Interviewer: The target is an SRPBCC domain-containing protein, with this sequence: MKTAVLALLLAAGIPAHATCAGQPDDKAKVLQIELSIPAPVHEVWQAFTTEQGLTTWLAPSVSVDLKPGGDWLVKFPGSTGGGTIVSFVPEKEIVINALAPDRFPNVRVARTRAVFTFTPAGGSTLVRLTQTGWQSGAEWDAAYEYLAGGNAQLLAMLHHRFVAGPTDWQKAMAIAPKPVSKGEKQ

The starting minibinder is: MRSPWISRKIKGQELDGNVLYLYNGDKVIEVELTEESAEKYKSNKEILKVKEAILFKAREPSNIIHLAYKTESGIIKILPLEFTKIIIDDED

Backbone model:
Amino acid sequence: MKTAVLALLLAAGIPAHATCAGQPDDKAKVLQIELSIPAPVHEVWQAFTTEQGLTTWLAPSVSVDLKPGGDWLVKFPGSTGGGTIVSFVPEKEIVINALAPDRFPNVRVARTRAVFTFTPAGGSTLVRLTQTGWQSGAEWDAAYEYLAGGNAQLLAMLHHRFVAGPTDWQKAMAIAPKPVSKGEKQ
Amino acid sequence: MRSPWISRKIKGQELDGNVLYLYNGDKVIEVELTEESAEKYKSNKEILKVKEAILFKAREPSNIIHLAYKTESGIIKILPLEFTKIIIDDED
Repeated sequence: MKTAVLALLLAAGIPAHATCAGQPDDKAKVLQIELSIPAPVHEVWQAFTTEQGLTTWLAPSVSVDLKPGGDWLVKFPGSTGGGTIVSFVPEKEIVINALAPDRFPNVRVARTRAVFTFTPAGGSTLVRLTQTGWQSGAEWDAAYEYLAGGNAQLLAMLHHRFVAGPTDWQKAMAIAPKPVSKGEKQ
Repeated sequence: MRSPWISRKIKGQELDGNVLYLYNGDKVIEVELTEESAEKYKSNKEILKVKEAILFKAREPSNIIHLAYKTESGIIKILPLEFTKIIIDDED
């Protein structure tokens, strides 16, 4: 919810040159976000690619089947996020055909390609998202901005997990006493 | 000031209580990685020069503030604020 503002600001505050210059057409648009996680690559990979791992930071209800065509899903009341795994290289890369939020129905049907890479660096792991498949149009532009913020928040949540430990969902829900509707985003 | 790191030269606009947009008019914001952070990120201890940055928190109850900025190549880099030193340009 609140993280959509980050995406809008980054796009609005960045000169059009940075987003458009050197790009041939709408399919050349790329979203790239990276953050270093203070943990060895094996641990970060496990946190990202297993149900037990994802429930420590991403959401209390997830589904992961680590194989081509398998699920990588986050389950909300009345909705599902995430996508379908295309391919992976253990501890190096996972490719996901990503679902947009329900508020972007045409983007959701078309999907985007999200590639997460994991690069060891001095006891830490650099996690980079490279997301492609963006098309032109108002809905696509809005989705790009929303997901830029949402995916930045995703990587920050992963970082928080390794600095502060696994999320206690009972405690997190008590601090944010919202009736039923929204838990953690994404 | 709502943030202790906002100075007279660096302006901030709070958007929703968890996001702060930083800019310095037409001037750059200089961000220095600490020596410890340079080791963690396998990089030289360099001063980054950016026109804009965003500070944000992951989610409640997180107390970790992240800094996000966009490089000239278009990559959005995120790092913990505690591993940076924002250098204020006070009119030469």

Designer: Every structure and outcome here is a computed prediction, unconfirmed by experiment.

Interviewer: Does the binder's R59H variant bind less well than the starting design?

Designer: No, about as well, by prediction. In a binder loop, Arg59 hydrogen-bonds to the backbone of target Trp57 and lies against target Met157 and Trp169. The shorter histidine meets target His160 instead, and in the shifted pose binder Ser62 hydrogen-bonds to that residue too. The exchanges may offset each other. Arg59 stays.

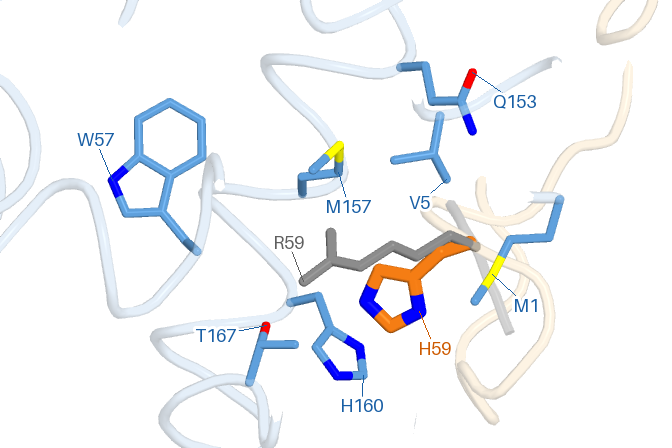
R59H, with the old side chain gray, the new one orange and target residues, including Trp57, Met157 and His160, blue. In every panel, a dashed line is a polar contact in that particular model; the text follows the consensus of the predictions, so the two can differ.

Interviewer: Does I75Y retain, exceed or fall short of the starting design's binding?

Designer: It is predicted to fall short. Ile75, on the binder's sixth strand, rests against target Gln32 and Glu34. Tyrosine keeps both and reaches target Arg128, but the pose shifts. The larger ring may disturb how the binder and target strands meet, despite the added contact.

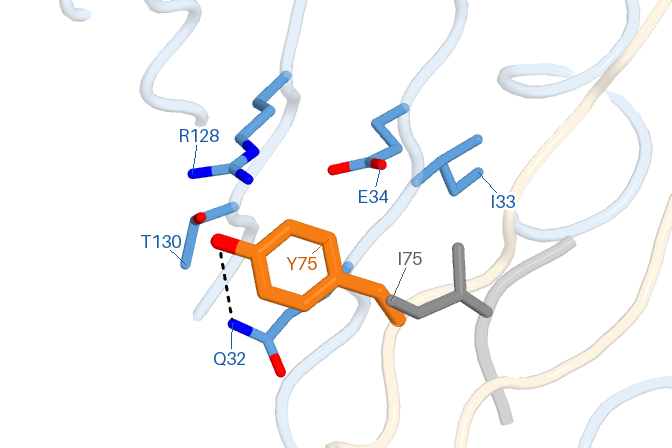
I75Y beside target Gln32, Glu34 and Arg128.

Interviewer: Would G74Y with I78K be a gain or a loss?

Designer: A large predicted loss, with a different pose. Both sit on the binder's sixth strand, where position 74 only grazes the target before and after. Binder Ile78 nestles against target Ile33, Leu35 and Ala152 and makes a backbone hydrogen bond with Glu34. Lysine loses Ile33 and that bond, while reaching target Ala156 and hydrogen-bonding to the backbone of Ala152. A charge probably suits this nonpolar patch poorly, though either replacement could contribute.

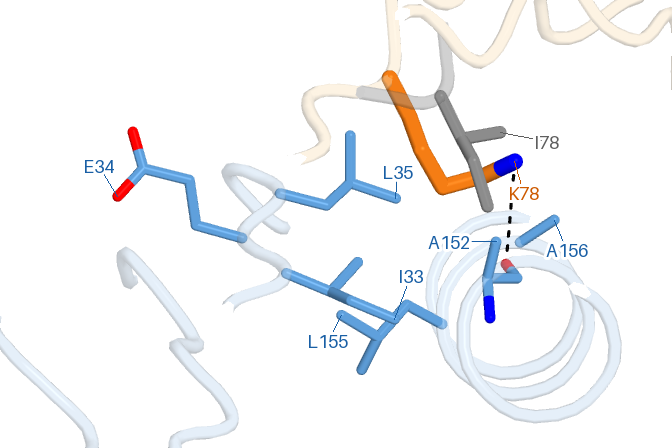
I78K among target Ile33, Leu35, Ala152 and Ala156.

Interviewer: Does the variant with K40M and K70R bind less well than the start?

Designer: No, predicted binding is about the same, so neither is kept. Position 40 in the binder's first helix and position 70 on its fifth strand only brush the target, with old or new side chains. That may be why their chemistry matters little.

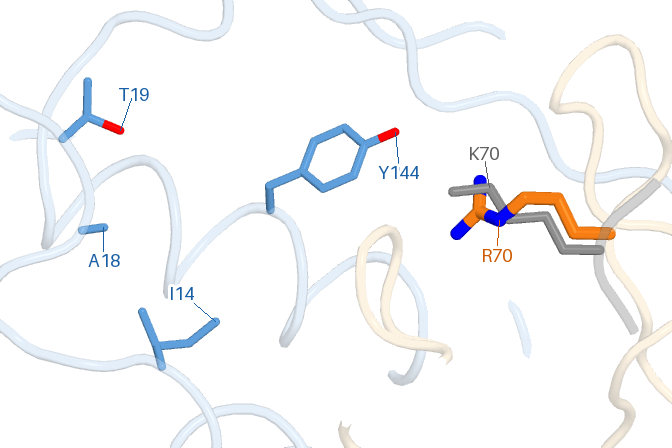
K70R near target Ile14 and Tyr144.

Interviewer: Does S62T match, exceed or fall short of the start?

Designer: It far exceeds it in predicted binding and becomes the best design so far. Binder Ser62, in a loop, leans on target His160, whereas threonine hydrogen-bonds to it. As the pose shifts, binder Pro80 gains target Leu35, and binder Ile64 leaves target His159 and His160. Threonine's extra methyl group may help orient the hydroxyl and settle the loop.

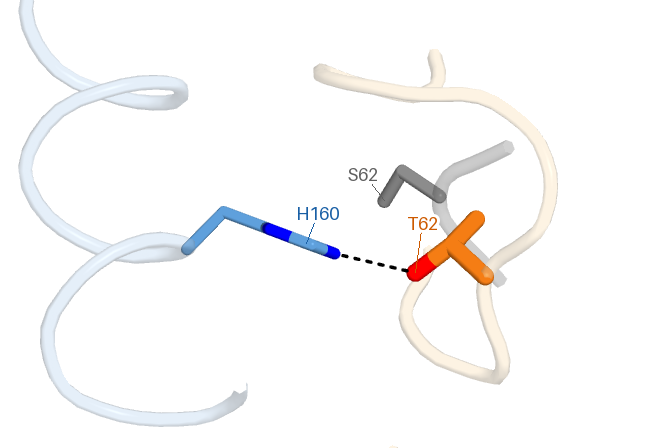
S62T beside target His160.

Interviewer: With Thr62 carried forward, would A53V be a gain or a loss?

Designer: A large loss in modelled binding. Neither residue at this spot on the binder's fourth strand touches the target steadily, so contacts don't explain it. The pose is different, perhaps because the bulkier valine disturbs the binder's own packing.

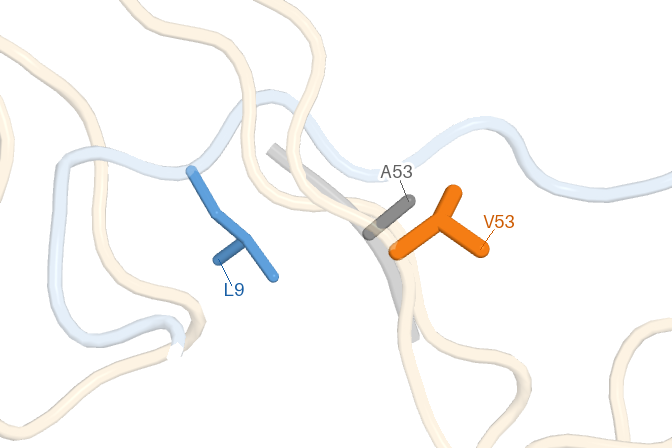
A53V with target Leu9.

Interviewer: Does combining F56Y and H66L weaken binding?

Designer: Yes, the prediction is far worse. Phe56, on the binder's fourth strand, covers target Ala152, Gln153 and Ala156. His66, on its fifth, touches target Ala156 and hydrogen-bonds to His159. Leucine cannot make that bond, and tyrosine adds a hydroxyl near small nonpolar residues. Either could hurt, but the variant has no reliable placement from which to judge.

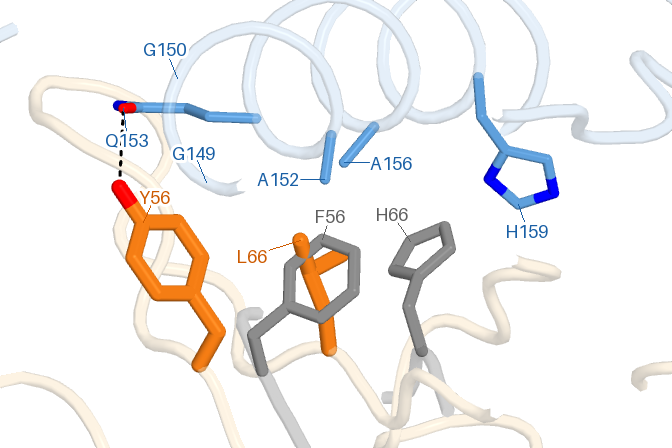
F56Y and H66L with target Ala152, Gln153, Ala156 and His159.

Interviewer: Does I54F with I78F retain, exceed or fall short of the binding of the best design so far?

Designer: It falls far short in the prediction. Ile54, on the binder's fourth strand, touches target Leu9, while binder Ile78 sits on target Ile33, Leu35 and Ala152. With both phenylalanines, the binder's position becomes uncertain. The rings are nonpolar but may be too bulky, and their effects can't be separated.

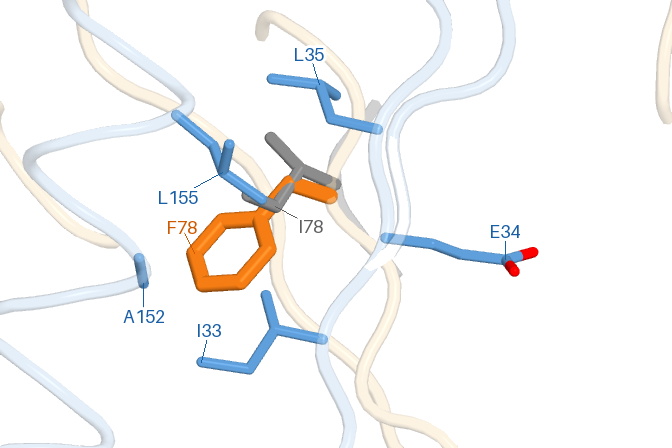
I78F with target Ile33, Leu35 and Ala152.

Interviewer: Would I78M alone be a gain or a loss?

Designer: A large predicted loss. Methionine reaches the same target Ile33, Leu35 and Ala152, and even makes a backbone hydrogen bond with Glu34, yet the binder sits differently. Contacts alone don't account for the drop. Taken with the lysine and phenylalanine variants, it suggests that this patch prefers isoleucine's compact, branched shape.

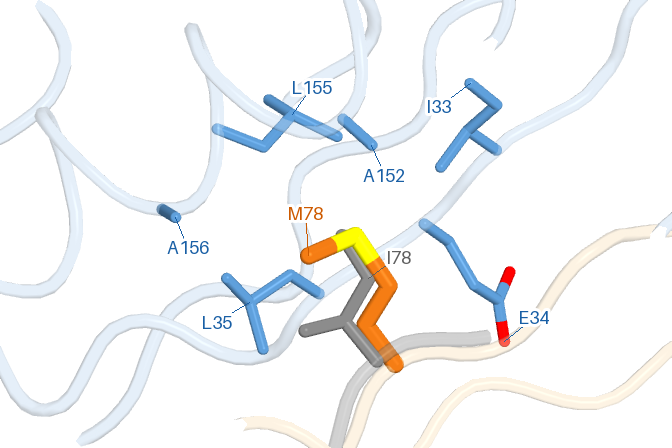
I78M among target Ile33, Glu34, Leu35 and Ala152.

Interviewer: Does the W5Q variant bind less well than the best design so far?

Designer: Yes, far less well, as modelled. Trp5, on the binder's first strand, lies against target Gln153, while glutamine finds no lasting partner. The pose shifts, binder Pro80 leaves target Leu35, and new contacts elsewhere don't compensate. The broad indole ring probably supplies packing that a flexible amide cannot.

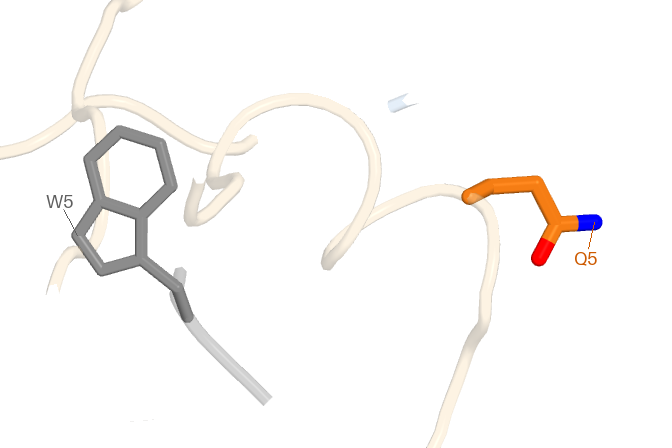
W5Q, with the old binder laid onto the new pose and no target residue close enough to draw.

Interviewer: Does R8F with F56D keep, raise or lower binding?

Designer: It roughly keeps the predicted binding, and neither is adopted. Position 8, on the binder's first strand, has no steady contact either way. Binder Asp56 gives up target Ala152, Gln153 and Ala156 for His160. Meanwhile binder Pro4 and Trp5 gain target Ala172 and His160, respectively, and binder Ser7 hydrogen-bonds to target Gln153. These may make up for the missing ring.

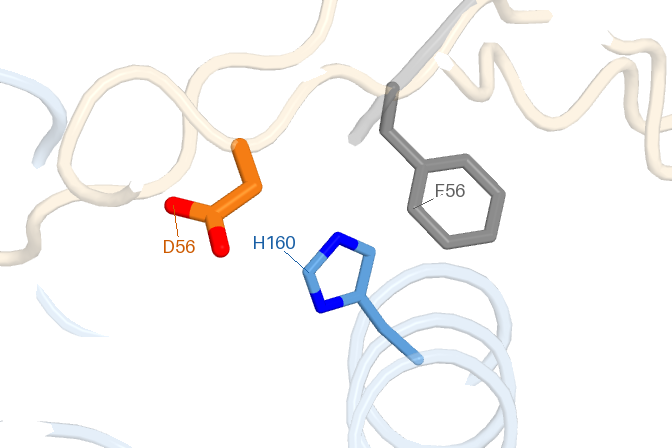
F56D near target His160, with the old binder laid onto the new pose.

Interviewer: Would Y41F with E82P be a gain or a loss?

Designer: A predicted gain, so both join Thr62 in the best design so far. The binder's first helix loses a hydroxyl, and its sixth strand trades a negative charge for a rigid proline. Neither position holds a steady target contact before or after, but the pose is different. The effect is presumably indirect, and neither replacement can take the credit alone.

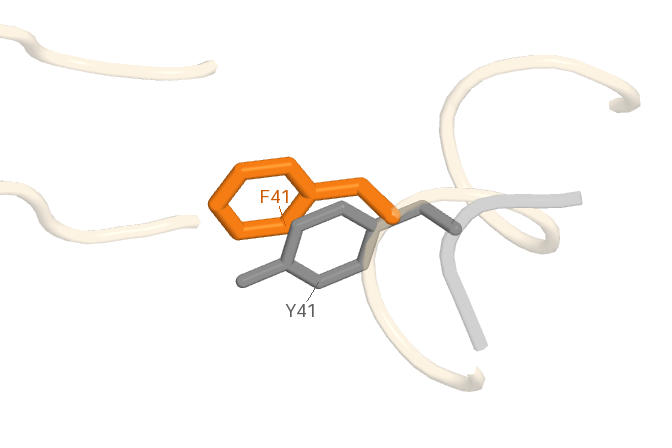
Y41F, with no target residue close enough to draw.

Interviewer: Does adding M1R and R2L make that design bind less well?

Designer: No, it is expected to bind about as well, and they are left out. At the binder's N-terminus, position 1 has no regular partner, and position 2 goes from skimming target Ala176 to skimming Pro177 and Pro179. Binder Thr62 loses its contacts with target His160 and Ala164 at no clear cost, so its hydrogen bond may not be the whole reason it helps.

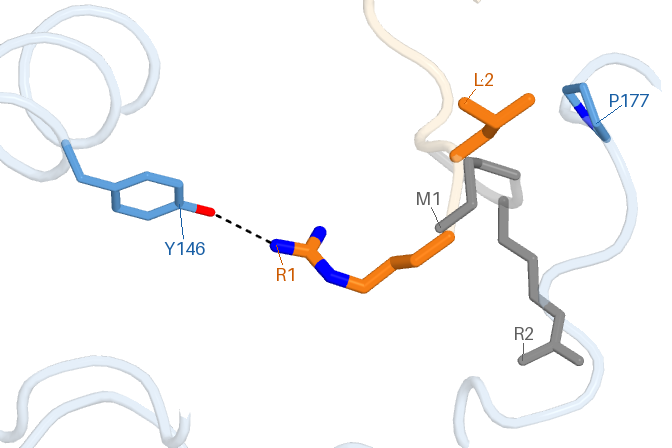
M1R and R2L with target Tyr146 and Pro177, the old binder laid onto the new pose.

Interviewer: Does K77H retain, exceed or fall short of the current binding?

Designer: It retains it in the prediction, and Lys77 stays. On the binder's sixth strand, lysine lies against target Glu34. Histidine keeps that contact and adds a hydrogen bond, while binder Thr62 loses its bond to target His160. One polar interaction may be balancing another.

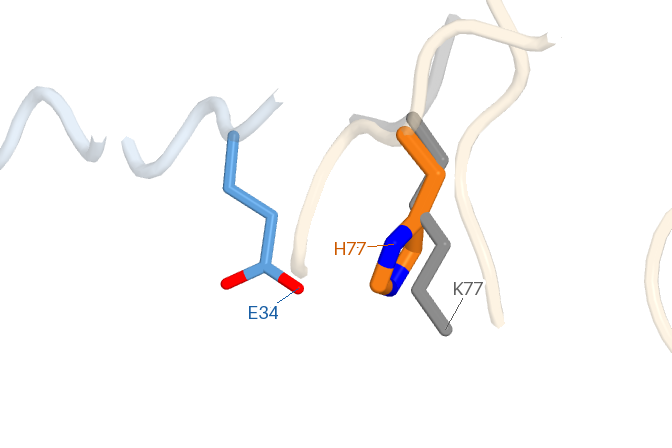
K77H beside target Glu34.

Interviewer: Would E60D be a gain or a loss?

Designer: Neither, as computed. Glu60, in a binder loop, only grazes target residues such as His160 and Asp168. The shorter aspartate keeps the charge and hydrogen-bonds to His160, but binder Thr62 stops doing so. It looks like an even exchange, and Glu60 remains.

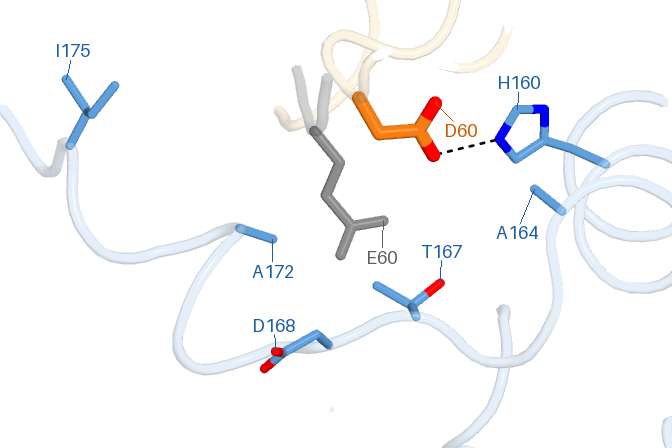
E60D near target His160, Thr167 and Asp168.

Interviewer: Does E60K, which reverses that charge, bind less well?

Designer: No, about as well in the prediction, and it isn't kept. Lysine makes no sustained target contact, and binder Ala58 and Thr62 lose some packing against target His160. Since both charges are tolerated, this position probably contributes little through charge.

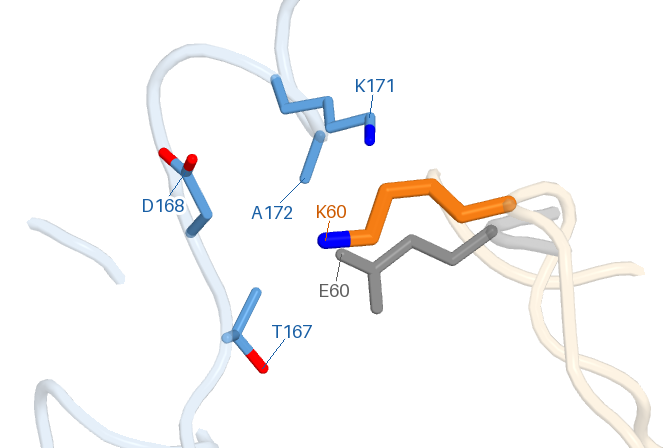
E60K with target Thr167, Asp168, Lys171 and Ala172, the old binder laid onto the new pose.

Interviewer: Does M1Y with S3V match, exceed or fall short of the best design so far?

Designer: It roughly matches its predicted binding, so neither is carried forward. Unlike methionine, binder Tyr1 settles against target Pro60, Phe76 and Met173, while binder position 3 makes only glancing contacts either way. Binder Thr62 and His66 give up interactions with target His160, which may cancel what the terminal ring adds.

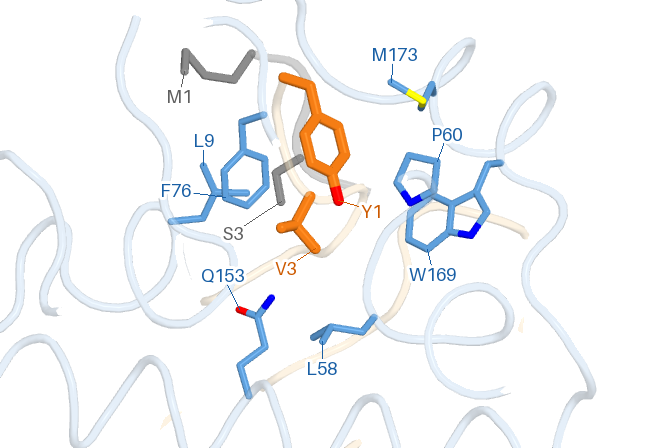
M1Y and S3V with target Pro60, Phe76, Gln153 and Met173, the old binder laid onto the new pose.

Interviewer: Would H66W be a gain or a loss?

Designer: Neither, by prediction, so His66 stays. Both side chains lie against target Ala156, His159 and His160 and hydrogen-bond to His159. Each offers an aromatic ring with an NH group, which may explain why they can do the same job.

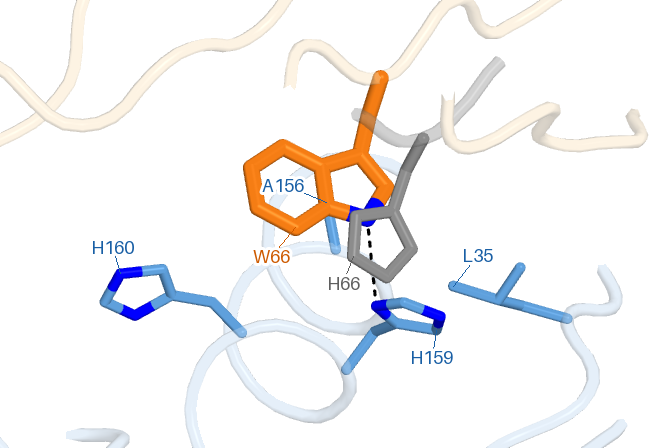
H66W with target Leu35, Ala156, His159 and His160.

Interviewer: Which design is best overall?

Designer: The one carrying Y41F, S62T and E82P, which has a confidently modelled interface and is predicted to bind far better than the start. Its sequence is: MRSPWISRKIKGQELDGNVLYLYNGDKVIEVELTEESAEKFKSNKEILKVKEAILFKAREPTNIIHLAYKTESGIIKILPLPFTKIIIDDED

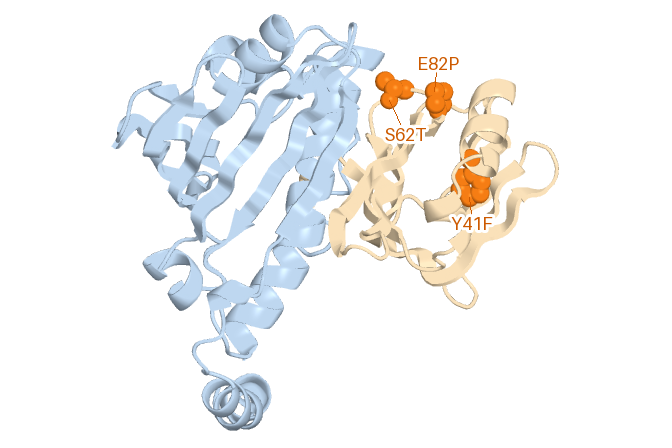
The final complex, with the target pale blue, the binder pale orange and the side chains from Y41F, S62T and E82P as orange spheres.

Interviewer: What does this target want from a binder?

Designer: The predictions favor pairing with a target strand while covering the neighboring helix. Along the strand, binder Ile76 makes backbone hydrogen bonds with target Gln32 and Glu34, flanked by binder Ile75 and Lys77. Binder Ile78 and Pro80 bridge from target Leu35 to the helix. Isoleucine is favored at binder positions 75 and 78, while 77 accepts lysine or histidine.

On the helix, binder Trp5, Phe56 and His66 cover the face from target Ala152 to His160. In the binder, the predictions favor tryptophan at 5, threonine at 62 and a hydrogen-bonding ring at 66. Phe56 can give way in a variant where other contacts rearrange, and Phe41 with Pro82 seems to help indirectly.

They argue against tyrosine at binder position 75, replacing Ile78, glutamine at 5, valine at 53 and pairing Tyr56 with Leu66. An added contact alone is a poor reason to keep a replacement, since the binder often gives up another elsewhere.